Client: The target is a carboxypeptidase regulatory-like domain-containing protein from Bacteroidota.

Target sequence: MKKMKYVLILMLTGVLLLSCARRDIFKKKYQYEVCIYLEPKEKPVVLKNETIGIVDSIVACIYGTIYDYENQALGFASLHLTSLTDSSFYGVILDSLGKFNLKLPADKYTLTALFTGYTSLIIEELQLETGELSELKLQLGNGGTFMSYLIHSNRQLNQRQLNKIKKRLRRKG

Starting minibinder: DIEIESFDSAAIGRFFQRLLRAAARDPAAAERAYREYRRHRKRFLREMRRFGLRGSADDIRRHEAILERLRRR

Computed backbone of the complex, before any changes:
């Protein structure tokens, strides 16, 4: 029953290919999966948020780039802005170089930069002004590391015993 | 009696980056990327849910839409 589960876990990410250690065929009666999440070291960061000029416009103008925590541009990342005044929503998908150029009404916004697998960047209150051109450089964080331990036992383990093993494994982290 | 497998959530992001970059090159590459994604979609959704990645279903639908657009250009 559990064999299919960790085969499935191993197959979906090419780079991770889960050090698909050749494993001996199981001979134990009981199998338990213990999962531990290791907190990420890299948090999302606003690298740049500067008004760099004034334009003759009745709207605010912003442009910039979204990066991962290793400073690689994230092509096709998403940028969401929601007005704090009337809840208007503006969504854009960045180009293949991770760049955007957007015009929207002057307002205060909650900005979210996101890409699957990374920790989203949130600017809770971003004020944009009419006729201002602003450059944004936005860095997403590491989503963290998930460790999956498969425990083989010839005895049935209860939840307390599993929790004890989990605590020990987390300490080794 | 303990076997260890590890999964870095950023590897999901790197997978999508490689997939979308390949698809951006030309429609034939986009078709190949789409087929590769489809072969793994069911498992991929399960793993993202297991890791609790926020917005994972929406992100996947968004990435599918991007792949579809790149296929048709």

Consultant: Every structure and binding verdict here comes from prediction rather than measurement.

Client: The first variant changes the binder's Ile2 to Glu, Glu5 to Lys and Phe16 to Leu. On the target, Ile2 touches Tyr149, Glu5 pairs backbones with Ser148, and Phe16 rests on Phe115 and Thr116. Would this tighten or loosen the predicted grip?

Consultant: Neither, likely, so the starting design stays. The binder shifts and Glu2 meets the target's Ile151, while Lys5 and Leu16 keep their partners. Backbone pairing can survive a charge reversal.

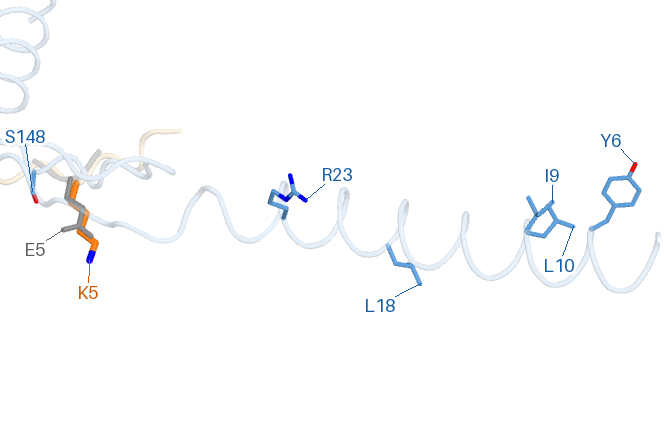
Glu5 to Lys near the target's Ser148, with the old side chain gray, the new one orange and target residues blue. The close-ups each come from a single predicted structure, whose polar contacts are dashed; a bond that most other predictions lack is treated as absent in the text.

Client: Do Glu5 to Met, Ser6 to Tyr and Leu70 to Glu tend to improve or spoil binding? Besides the Glu5 pairing, Ser6 touches the target's Met147 and Leu70 grazes its Phe76.

Consultant: They are predicted to spoil it. No reliable binding arrangement emerges, and no single change can be blamed.

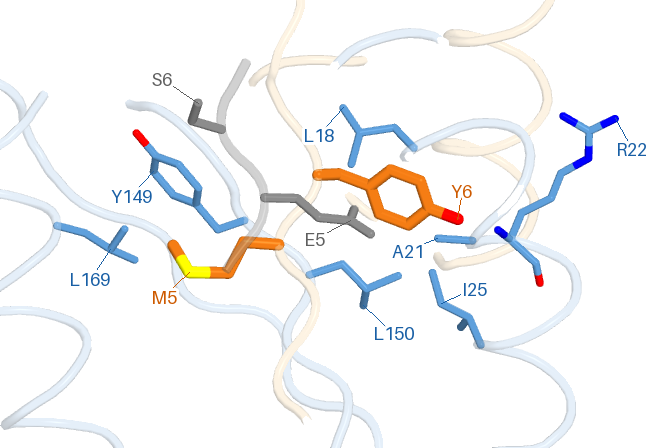
Glu5 to Met and Ser6 to Tyr, with target residues including Tyr149 and Leu150.

Client: Comment on Ala10 to Val, in the first helix, where alanine touches the target's Tyr69.

Consultant: It disfavours predicted binding. Valine meets the target's Gly117 instead, the binder shifts, and its Phe16 leaves the target's Phe115. A branched side chain may fit poorly here.

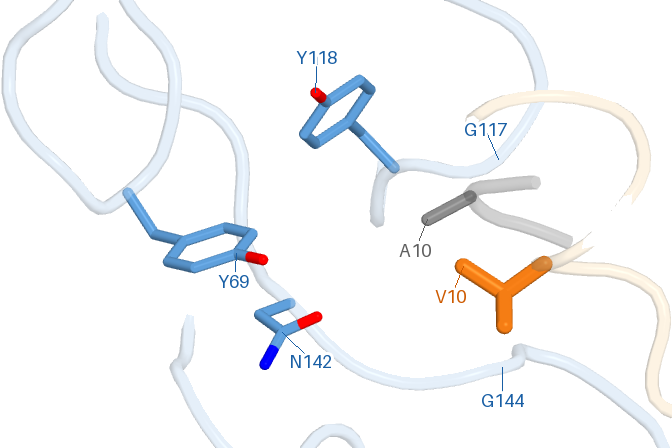
Ala10 to Val, with the target's Tyr69, Gly117 and Tyr118.

Client: Ile66, in the third helix, lies against the target's Phe76 and Ile93. Is Ile66 to Trp an upgrade?

Consultant: No, a predicted downgrade, with no dependable placement for the binder. Tryptophan is probably too bulky for this hydrophobic patch.

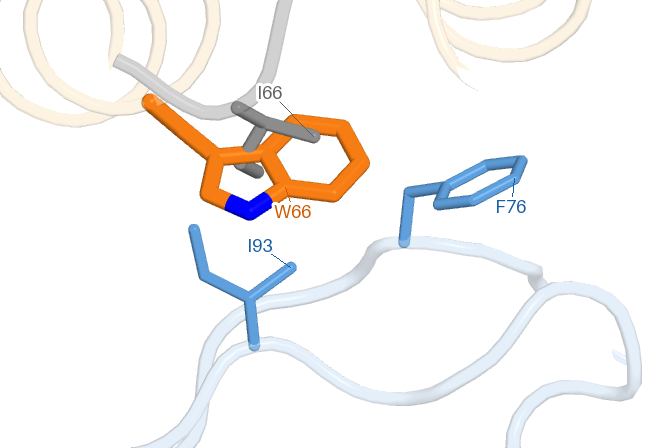
Ile66 to Trp, with the target's Phe76 and Ile93.

Client: Arg18, in the first helix, has no lasting target contact. Would Arg18 to Ser tighten or loosen the grip?

Consultant: Neither, the models suggest. The binder shifts and serine brushes the target's Leu8, but this position seems to contribute little.

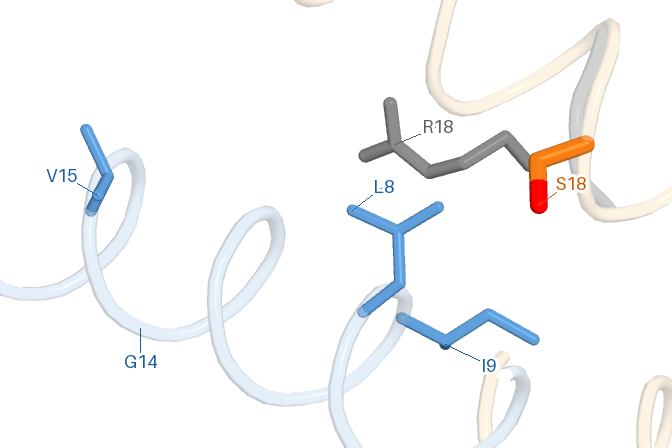
Arg18 to Ser, with the target's Leu8 and Ile9.

Client: Ser9, in the same helix, hydrogen-bonds to the backbone of the target's Gly117, Gly143 and Gly144. Does Ser9 to Asp tend to improve or spoil binding?

Consultant: It is expected to spoil it. Aspartate bonds to the target's Thr145 instead, the binder moves, and its Arg50 loses a salt bridge to the target's Glu33. This site may be too enclosed for a charge.

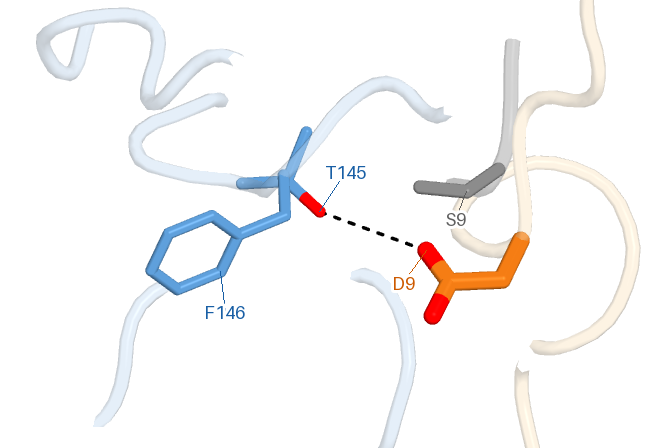
Ser9 to Asp by the target's Thr145 and Phe146, with the old binder laid onto the new pose.

Client: Comment on Asp8 to Tyr, Ala11 to Leu and Leu20 to Met. Asp8 skims the target's Tyr69, Asn142, Gly144 and Thr145, Ala11 has no regular partner, and Leu20 sits on the target's Phe76.

Consultant: They strongly disfavour predicted binding. The binder finds no trustworthy position, so the contacts cannot identify the cause.

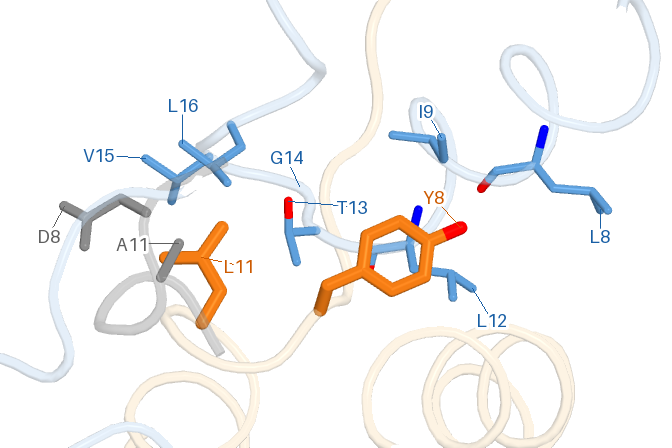
Asp8 to Tyr and Ala11 to Leu, laid onto the earlier design's pose, with target residues including Leu12 and Thr13.

Client: Gly13, in the first helix, lightly touches the target's loop from Phe115 to Tyr118. Is Gly13 to Ser an upgrade?

Consultant: No, a computed downgrade, and the binder's placement becomes uncertain. The helix probably passes too close to that loop to admit a side chain.

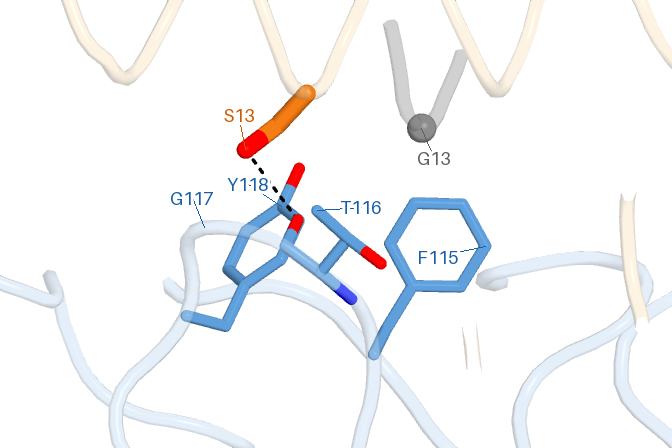
Gly13 to Ser, with the target's Phe115 through Tyr118.

Client: Phe51, in the second helix, leans on the target's Phe146. Would Phe51 to Tyr tighten or loosen the grip?

Consultant: Neither, in the predictions, so the starting design remains the best so far. Tyrosine keeps that contact and reaches the target's Ser148. The shared aromatic ring probably does the work.

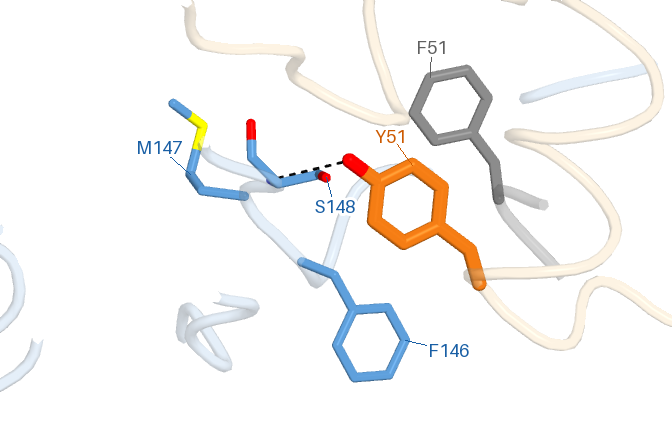
Phe51 to Tyr, with the target's Phe146, Met147 and Ser148.

Client: Ser9 still has its hydrogen bonds to the target's glycines. Does Ser9 to Leu tend to improve or spoil binding?

Consultant: It is predicted to improve it greatly, making this the best design so far. Leucine gives up the side-chain bonds but keeps the backbone bond to the target's Gly144, and nestles against Tyr37, Gly117, Gly143 and Phe146. This looks like a hydrophobic pocket that serine underfills and aspartate does not suit.

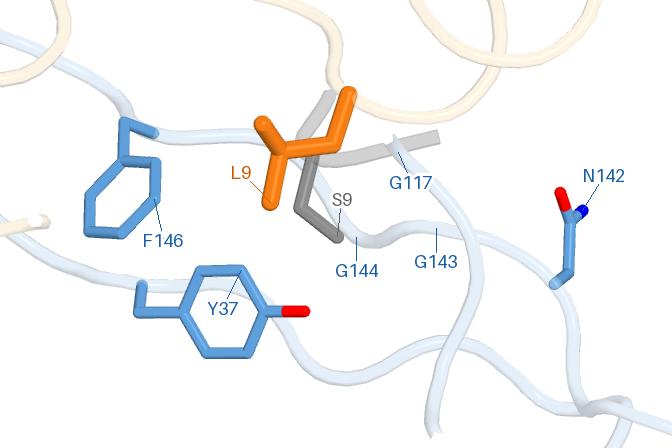
Ser9 to Leu, with the target's Tyr37, Gly117, Gly143 and Phe146.

Client: With Leu9 carried forward, comment on Ala10 to Val, Leu53 to Lys and Ile60 to Met. The old residues touch the target's Gly143, Phe146 and Thr116, respectively.

Consultant: They disfavour modelled binding. Val10 reaches the target's Tyr69, Tyr118 and Asn142, Met60 makes a backbone hydrogen bond with Thr116, and Lys53 lets go of Phe146. Lost hydrophobic contact could matter, but so could Val10, which fared worse alone.

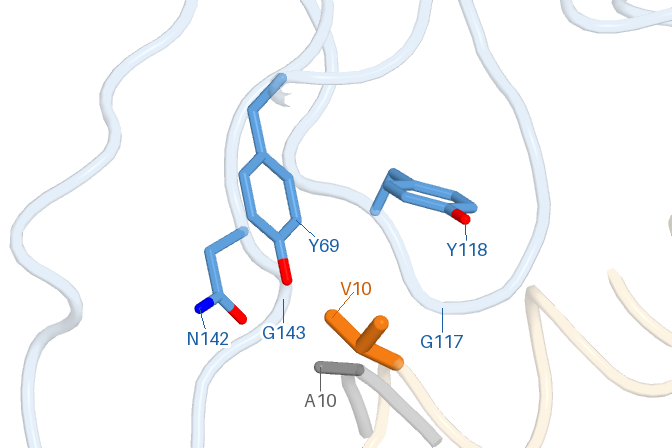
Ala10 to Val, with the target's Tyr69, Tyr118 and Asn142.

Client: Phe44, in the second helix, makes no consistent target contact. Is Phe44 to Ile an upgrade?

Consultant: No, more of a predicted sidegrade, and it is not kept. Isoleucine also stays clear of the target. The binder's Asp59 and His63 lose hydrogen bonds to the target's Thr116, apparently at little cost.

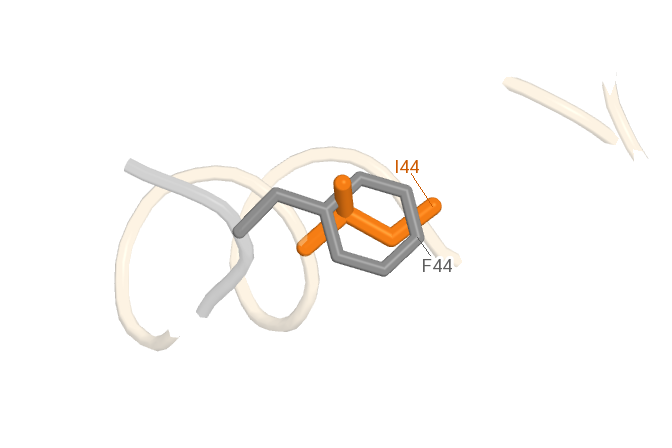
Phe44 to Ile, with no target residue close enough to draw.

Client: Phe16 rests on the target's Phe115 and Thr116. Would Phe16 to Leu alone tighten or loosen the grip?

Consultant: Loosen it sharply, by prediction. Leucine keeps both partners, but the binder's Gln17 loses its hydrogen bond to the target's Asp68. The ring may fill this spot better. In the first variant, the other changes or the different pose may have masked that cost.

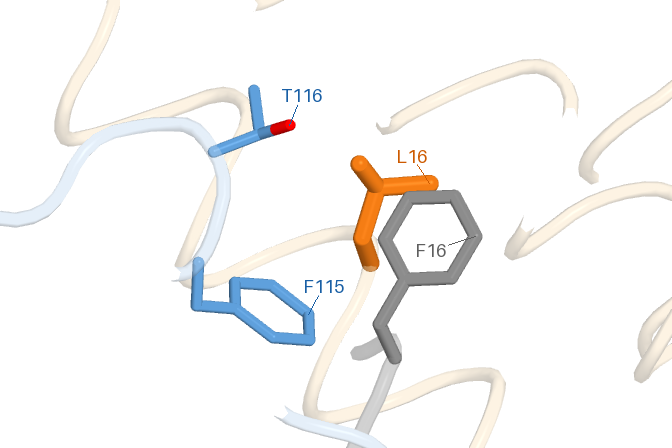
Phe16 to Leu, with the target's Phe115 and Thr116.

Client: Do Ser56 to Leu, Ala57 to Glu and Asp58 to Ala tend to improve or spoil binding? These third-helix residues have no stable target contacts.

Consultant: They are expected to improve it, and all join Leu9 in the best design so far. Only Leu56 reaches the target, brushing Thr116 and Gly117. That hardly explains the gain, and no single change can take the credit.

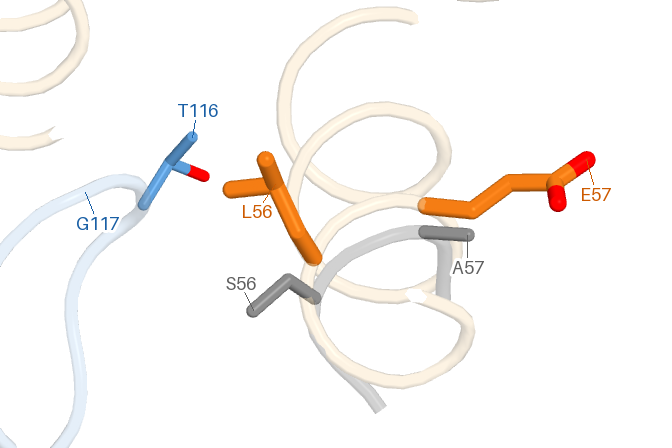
Ser56 to Leu and Ala57 to Glu, with the target's Thr116 and Gly117.

Client: Comment on Phe16 to Leu, Arg41 to Lys and Ile60 to Leu. Phe16 touches the target's Phe115 and Thr116, Ile60 touches Thr116, and Arg41 has no steady partner.

Consultant: They disfavour predicted binding. Leu16 keeps its partners, Lys41 stays unengaged, and Leu60 only grazes Thr116. Losing the ring is a plausible cause, though it is not isolated here.

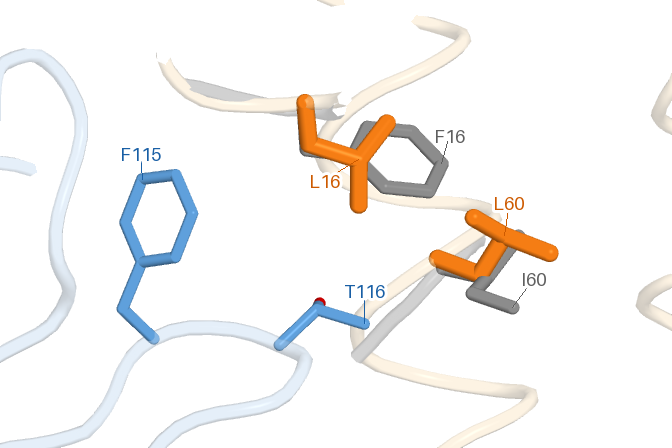
Phe16 to Leu and Ile60 to Leu, with the target's Phe115 and Thr116.

Client: Is Phe16 to Leu alone an upgrade on the best design so far, where the ring touches those same target residues?

Consultant: No, a large predicted downgrade. Leucine keeps only Phe115, the binder shifts, and its Gln17 and His63 lose hydrogen bonds to the target's Asp68 and Phe76 backbone, respectively. The ring probably helps seat the surrounding interface.

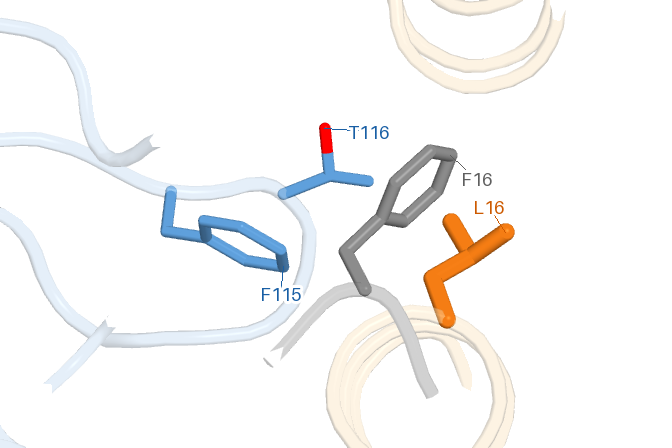
Phe16 to Leu, with the target's Phe115 and Thr116.

Client: Which design is best overall?

Consultant: The one with Ser9 to Leu, Ser56 to Leu, Ala57 to Glu and Asp58 to Ala. It is predicted to bind far better than the start, with a confidently modelled interface.

Final sequence: DIEIESFDLAAIGRFFQRLLRAAARDPAAAERAYREYRRHRKRFLREMRRFGLRGLEADIRRHEAILERLRRR

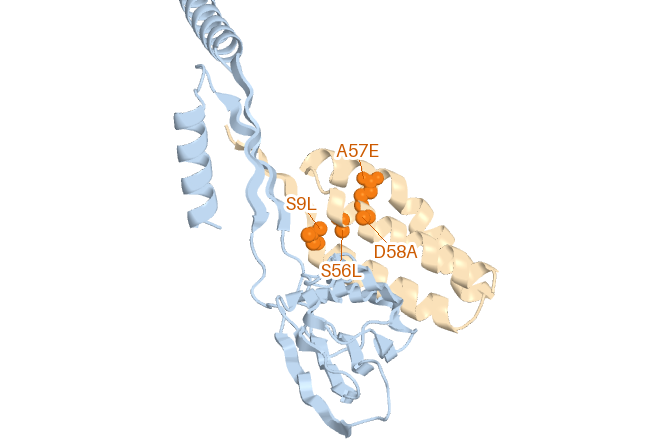
The final complex, with the target pale blue, the binder pale orange and the changed side chains as orange spheres.

Client: What does this target want from a binder?

Consultant: The predictions favour an opening strand that pairs backbones with the target's strand from Phe146 to His152, followed by helices offering well-fitted hydrophobic side chains. Above all, they favour leucine at binder position 9, against the target's Tyr37 and Phe146, and phenylalanine at 16, against its Phe115 and Thr116.

The binder's Leu20 and Ile66 cover the target's Phe76, while Leu53 and an aromatic ring at 51 cover its Phe146. The binder's Gln17, Arg50 and His63 add polar contacts, though no variant tests them directly. Leu56, Glu57 and Ala58 are favoured as a group.

The predictions argue against aspartate at binder position 9, leucine at 16, and extra bulk where space seems tight: valine at 10, serine at 13 and tryptophan at 66.